Target, a VOC family protein from unclassified Okeania: MYENLEVDHIFRIVEDDADAINKISSLGFSPSEMREHTGQGTSSRFIFFEKNYLELIYLRSREESQNNFVKFHQRVDNFRNKSGSPYGIAFRGKLSEIEKKEFELYQPKYNLYGKSFIIYMHGSYFTNPEMPAIFFLEVNNSTKEEFYPINRGLSCEKDLSLNQFTDVVLISPILKEESFGNFEIQKGDEEKLLINGKFSF

Starting binder: MTVEEVLKKKGIDFEDEEDEENYIMTAIAGRMIYKEVIKKTGKEPSLEELFEILFEIDKDNPKALEKLEELKNDEEFKKALEEYLKE

Predicted structure:
Amino acid sequence: MYENLEVDHIFRIVEDDADAINKISSLGFSPSEMREHTGQGTSSRFIFFEKNYLELIYLRSREESQNNFVKFHQRVDNFRNKSGSPYGIAFRGKLSEIEKKEFELYQPKYNLYGKSFIIYMHGSYFTNPEMPAIFFLEVNNSTKEEFYPINRGLSCEKDLSLNQFTDVVLISPILKEESFGNFEIQKGDEEKLLINGKFSF
Amino acid sequence: MTVEEVLKKKGIDFEDEEDEENYIMTAIAGRMIYKEVIKKTGKEPSLEELFEILFEIDKDNPKALEKLEELKNDEEFKKALEEYLKE
Repeated sequence: MYENLEVDHIFRIVEDDADAINKISSLGFSPSEMREHTGQGTSSRFIFFEKNYLELIYLRSREESQNNFVKFHQRVDNFRNKSGSPYGIAFRGKLSEIEKKEFELYQPKYNLYGKSFIIYMHGSYFTNPEMPAIFFLEVNNSTKEEFYPINRGLSCEKDLSLNQFTDVVLISPILKEESFGNFEIQKGDEEKLLINGKFSF
Repeated sequence: MTVEEVLKKKGIDFEDEEDEENYIMTAIAGRMIYKEVIKKTGKEPSLEELFEILFEIDKDNPKALEKLEELKNDEEFKKALEEYLKE
């Protein structure tokens, strides 16, 4: 199931903007400009690769978050209390009608890269905080290639080993093994997220 | 049928955007929880059980808890939610 999904991007919760900058630098990359998600209470810095990107996201305004459907402060709080995942996995591609039953539709009022889009949020989002946030992005009248950072004119890192996320694995001591396209959860002794078998995020 | 259409059929009138957003967000979150509980347990949760989970989700947000209490006591909203859950 989920054979036509592939990872679009991965986010990781960090404490603040300084933490985002430090984490990106420690991974060997240059942080993007900061982006605020007005009304959602979050801000992010990014690492862009040819076909995928990484997002370091933090809570900027708890009040805005509390009044937003996503309630991102809850995932931040659960992570800080060591009872929730800091990760989120966004997918692109196509969901079958049967696969869509595992998701609920949310249509944001704002655009993604200048285009309207729909978020399909996996049903575990609110009830399973230890599960990474799983969501699917459906962009109206667009191919998935139009979402590649290189095709949007973004300044991409030159690391050829990460120009495409071919394999994304979350190793977890507590989660059941599960697969979503090229993302999978595997059992292991400690939590870590690996991209292309080697890069730890 | 959208959650907004269901709510309007039950006569719920939104006086401002904050109230509308709160009703809609609660209904969508409630249906996500409803489906997940059925998947995990094989049983439909009651509305009381759904609200217990919603309260737990917002336990650190007194403003949200106050609004949830208002919705829990709103018989028109609860009837609209029940219809929405069955879509």

All structures and binding outcomes here are computed; none has been measured.

## Design 1

The starting binder is the first reference, the best design so far. Is there any binding penalty from substituting Glu36Lys in it?

Prediction: Yes, a penalty. Glu36, in binder helix 2, rests against the target's loop residues Gly123 and Ser124. With lysine, the model cannot place the binder reliably. Charge reversal may be responsible, but there are no new contacts to check.

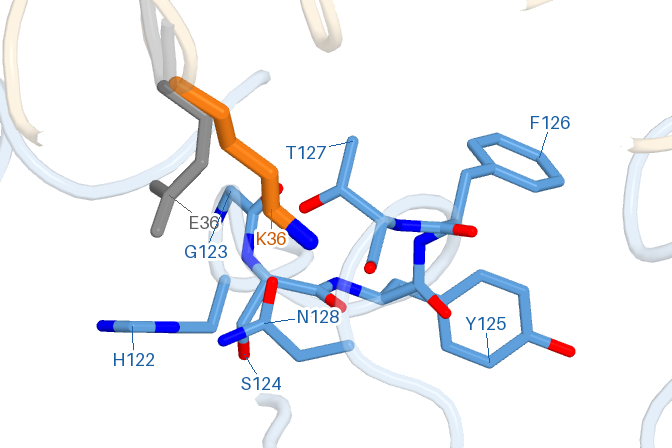
Glu36Lys overlaid on the reference pose near target Gly123 and Ser124, with the old side chain gray, the new one orange and target residues blue. The close-ups each come from a single predicted structure, whose polar contacts are dashed; the text counts only contacts that most of the models share.

## Design 2

Would the Asn61Ile variant bind less well than the reference?

Prediction: Yes, less well. Asn61, in a binder loop, touches target Gln66, and the variant has no dependable pose. In this sequence, a polar amide may suit that neighbor better than a branched hydrocarbon.

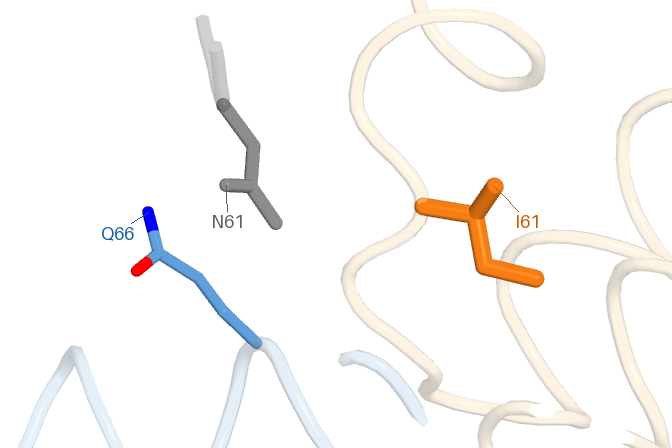
Asn61Ile overlaid on the reference pose beside target Gln66.

## Design 3

If the binder carried Met32Lys and Glu36Lys, would binding get stronger?

Prediction: No, it would weaken, and the pose is uncertain. Met32, in helix 2, lies against target Glu104, Met121 and Phe126. That partly greasy patch could be a poor home for a charge, but Glu36Lys already hurts alone, so Lys32's share is unknown.

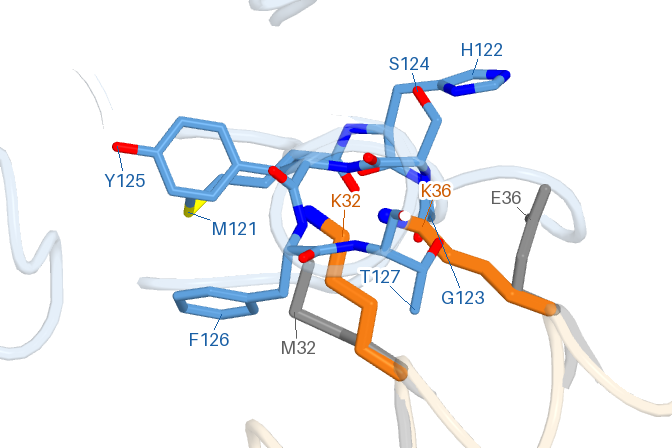
Met32Lys and Glu36Lys overlaid on the reference pose along target Met121 to Thr127.

## Design 4

Suppose someone swaps in Glu36Leu. Is that an upgrade for binding?

Prediction: No, a downgrade. Leucine yields no trustworthy pose to replace glutamate's fit against target Gly123 and Ser124. Since it is uncharged, positive charge cannot be the only problem here; this loop may want a polar partner.

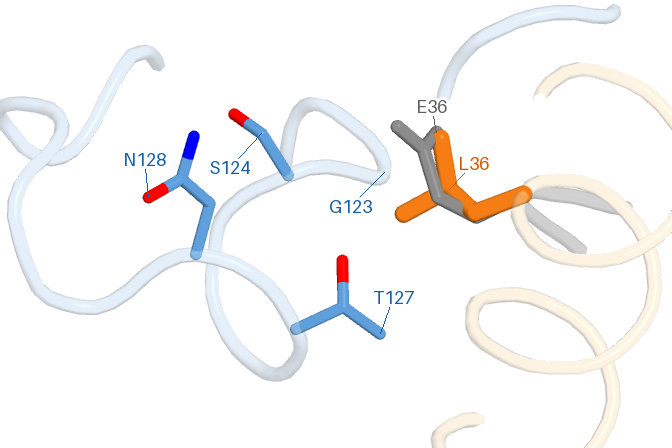
Glu36Leu with target Gly123, Ser124, Thr127 and Asn128.

## Design 5

What does Ala29Met do to the strength of the complex?

Prediction: It strengthens it. Ala29, in helix 2, reaches only target Phe126, whereas methionine also meets Phe69 and Lys71. Its long, flexible, nonpolar side chain probably fills space beside the aromatic rings, although binder Ile57 loses touch with Phe126. This design becomes the reference.

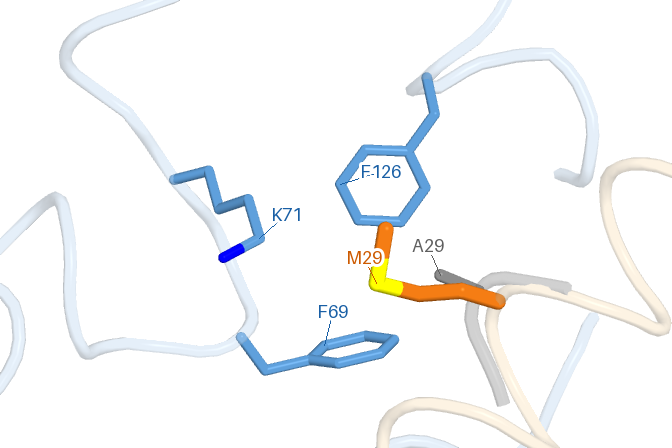
Ala29Met with target Phe69, Lys71 and Phe126.

## Design 6

Does Met29Ala with Ile33Val help, hurt or make no difference?

Prediction: It hurts. Ala29 keeps target Phe69 and Phe126 but loses Lys71, and Val33, in helix 2, only grazes the Thr127 that isoleucine sat against. Contacts gained by binder Ile57, Asp58 and Asp60 do not compensate. The result fits the earlier benefit of Met29, though valine's effect is not isolated. Met29 and Ile33 stay.

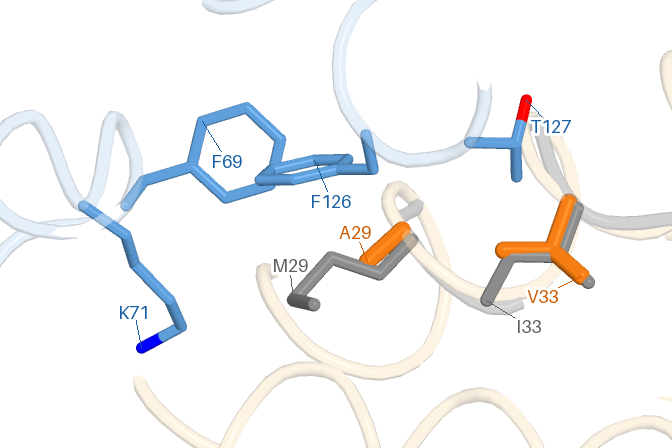
Met29Ala and Ile33Val with target Phe69, Lys71, Phe126 and Thr127.

## Design 7

Does Ile28Lys carry a binding penalty?

Prediction: None; it brings a large bonus. Ile28, in helix 2, leans on target Phe69. Lysine keeps that contact, reaches Glu104 and hydrogen-bonds to the backbone of Leu105. Its hydrocarbon stem probably does isoleucine's job while its charged tip suits the acidic strand. Binder Met32 also gains Phe69, and Glu36 trades its Gly123 contact for a hydrogen bond to Asn128, while Lys35 loses its salt bridge to Glu104. This is the new reference.

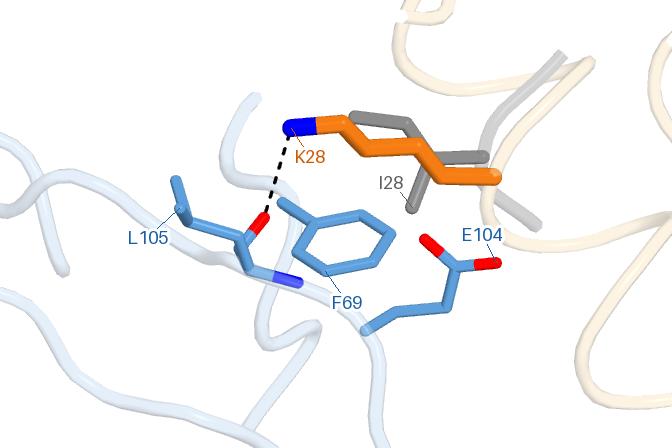
Ile28Lys with target Phe69, Glu104 and Leu105.

## Design 8

Would a Lys35Thr variant bind less well than the reference?

Prediction: No, about as well. Lys35, in helix 2, hydrogen-bonds to the backbone of target Lys101, which the shorter threonine scarcely reaches. Binder Glu36 regains Gly123. The lost bond appears dispensable, but with no overall gain the reference keeps Lys35.

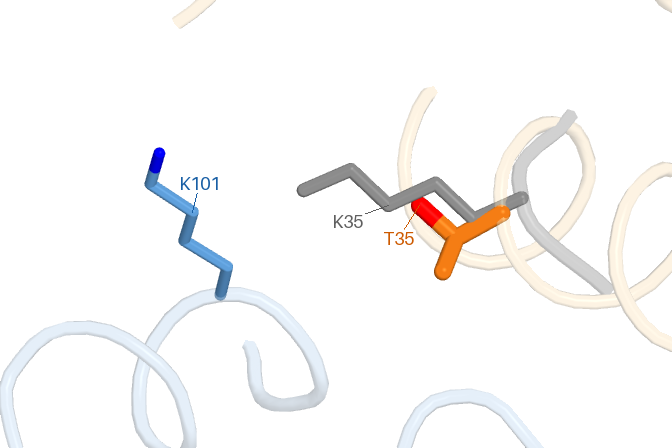
Lys35Thr beside target Lys101.

## Design 9

With Val37Ile and Asn61Ile, would binding get stronger?

Prediction: No, it would weaken. Position 37, in helix 2, makes no lasting target contact with either side chain. Ile61 gives up target Gln66 and merely brushes Lys71. Binder Asp60 gains a hydrogen bond to His73, but Tyr84 loses one to Glu104. The result echoes design 2, though Ile37 may contribute.

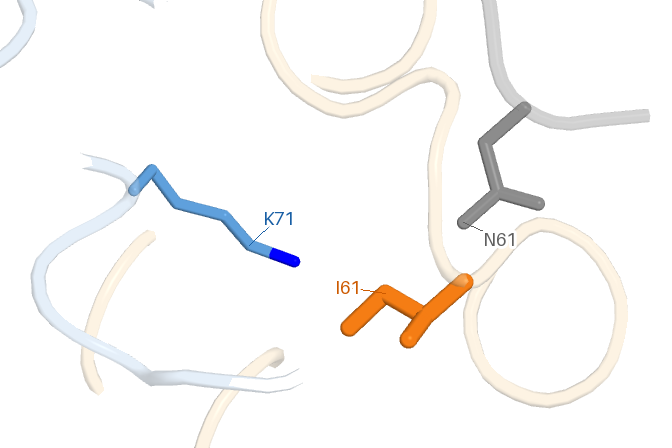
Asn61Ile near target Lys71, with the reference binder overlaid on the new pose.

## Design 10

Suppose Asp58Asn and Asn61Ile go in together. Is that an upgrade?

Prediction: Yes, an upgrade. Position 58, in binder helix 3, loses its salt bridge to target Lys71, keeping only faint contact with Lys71 and Gln74. Ile61 now nestles against Gln66, Lys71 and His73, and binder Asp60 hydrogen-bonds to His73 and Gln74, despite approaching the like-charged Asp77. Met29 loses Phe69, and Glu36 its bond to Asn128.

Ile61 fared badly in both designs that kept Asp58, so releasing the salt bridge may let the loop settle differently. Asn58 is never tested alone, however, and the credit stays with the pair. Both enter the reference.

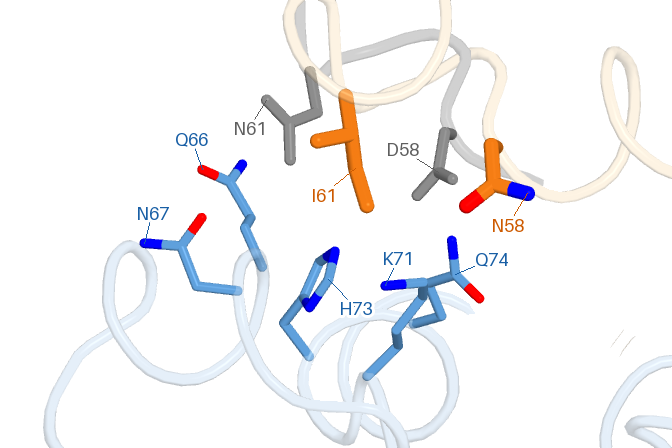
Asp58Asn and Asn61Ile with target Gln66, Lys71, His73 and Gln74.

## Design 11

How does Arg31Ile affect the strength of the complex?

Prediction: It weakens it greatly. Arg31, in helix 2, forms a salt bridge with target Glu104. Isoleucine offers that carboxylate neither charge nor hydrogen bonds, which plausibly explains why the model finds no convincing pose.

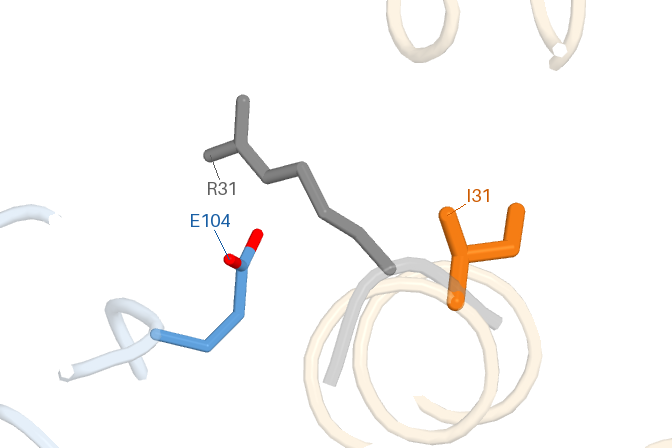
Arg31Ile overlaid on the reference pose beside target Glu104.

## Design 12

Is Asp60Glu with Tyr84His helpful, harmful or neutral?

Prediction: Very harmful. In the binder loop, the longer Glu60 touches target Gln66 instead of hydrogen-bonding to His73 and Gln74, and neighboring Ile61 shifts from Lys71 and His73 to Asn67. In helix 5, His84 loses tyrosine's contact and hydrogen bond with Glu104. Binder Glu36 regains Asn128, to little avail. Side-chain length may matter at both positions, but the blame cannot be divided.

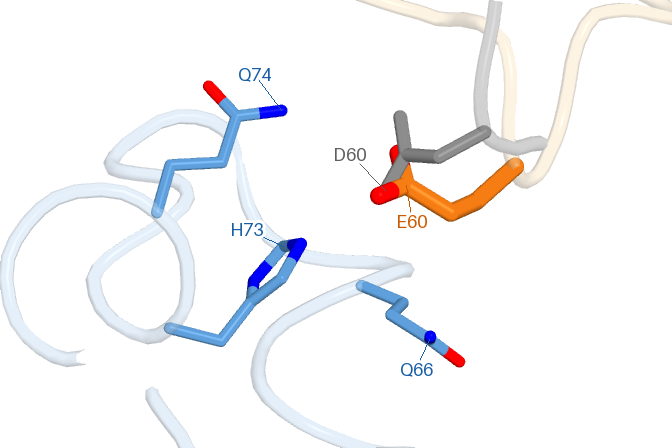
Asp60Glu near target Gln66, His73 and Gln74, with the reference binder overlaid on the new pose.

## Design 13

Is there a binding cost to Glu36His?

Prediction: None, and no bonus either. Histidine keeps the contacts with target Gly123 and Ser124 and hydrogen-bonds to Asn128. Elsewhere, binder Lys39 settles against Glu102, while Lys35 loses its bond to Lys101 and Tyr84 sits less snugly on Glu104. Position 36 apparently needs no negative charge, but the reference keeps glutamate.

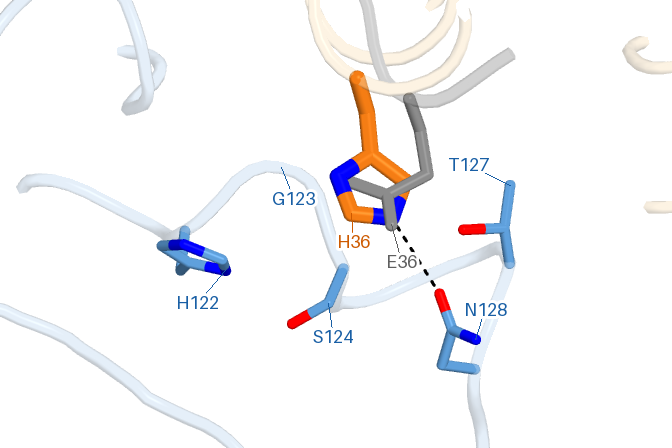
Glu36His with target Gly123, Ser124 and Asn128.

## Design 14

Would the Glu36Arg variant bind less well than the reference?

Prediction: Yes, far less well. No credible pose replaces the one with Glu36 against target Gly123 and Ser124. Taken with lysine, leucine and histidine, this suggests that the site accepts a polar side chain provided it is not long and positively charged.

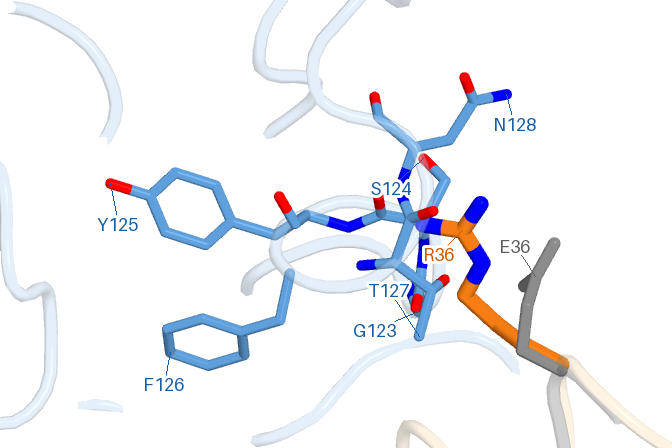
Glu36Arg overlaid on the reference pose along target Gly123 to Asn128.

## Design 15

If the binder carried Met32Asn and Asp60Thr, would it bind more tightly?

Prediction: No, much more weakly, with no reliable placement. Met32 is surrounded by target Phe69, Glu104, Met121, Gly123 and Phe126, a space that short, polar asparagine probably cannot fill. Threonine may also miss Asp60's hydrogen bonds to His73 and Gln74. Either substitution could be responsible.

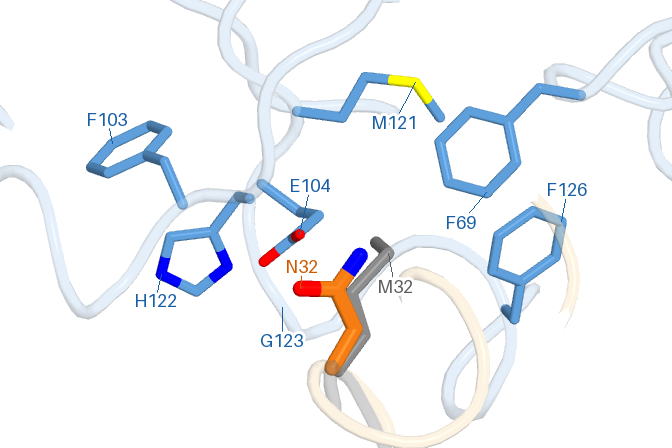
Met32Asn overlaid on the reference pose near target Phe69, Met121 and Phe126.

## Design 16

Would swapping in Met32Trp and Asp60Tyr be an upgrade?

Prediction: No, a large downgrade, and the pose is unresolved. Rigid tryptophan may crowd the space by target Met121 and Phe126 where methionine fits, and tyrosine may be too bulky to bond with His73 and Gln74 as aspartate does. Their effects cannot be separated.

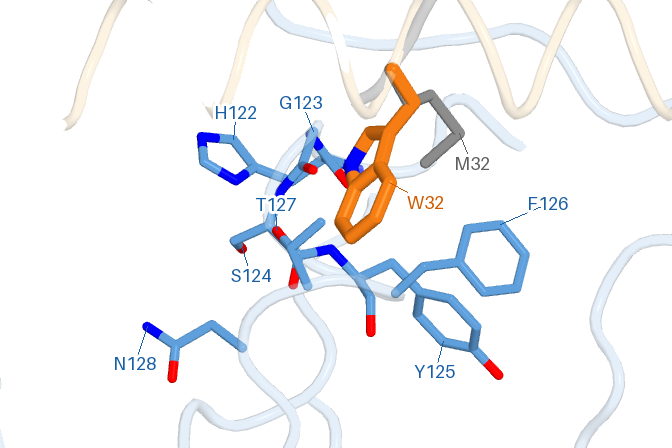
Met32Trp overlaid on the reference pose along target His122 to Asn128.

## What the predictions favor

The best binder is design 10, carrying Ile28Lys, Ala29Met, Asp58Asn and Asn61Ile. It has a confidently modelled interface and is predicted to bind far better than the start.

Final binder: MTVEEVLKKKGIDFEDEEDEENYIMTAKMGRMIYKEVIKKTGKEPSLEELFEILFEINKDIPKALEKLEELKNDEEFKKALEEYLKE

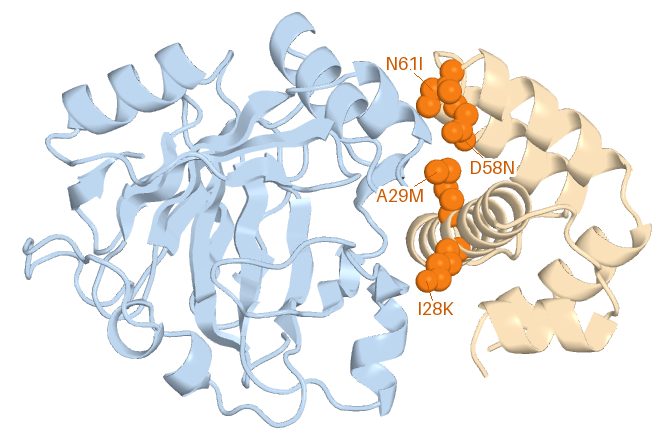
The final complex, with the target pale blue, the binder pale orange and the side chains that differ from the start as orange spheres.

Binder helix 2 carries most of the interface. The predictions favor flexible, nonpolar side chains around target Phe69 and Phe126, supplied by Met25, Met29 and Met32. By the target's Glu104 strand, they favor long, positive ones: Lys28 reaches the Leu105 backbone and Arg31 forms a salt bridge, with Tyr84 adding a hydrogen bond from helix 5. Binder Glu21 and Lys39 pair with target Lys109 and Glu102, though neither is tested.

At the second patch, target Gln66 to Gln74, the predictions favor Asn58 and Ile61 together, with the short Asp60 hydrogen-bonding between them. Position 35 tolerates threonine, and position 36 accepts glutamate or histidine.

They argue against lysine, arginine or leucine at binder position 36, isoleucine at 31, and Ile61 alongside Asp58. Met32, Asp60 and Tyr84 also seem worth keeping, though their replacements lose only in pairs of substitutions.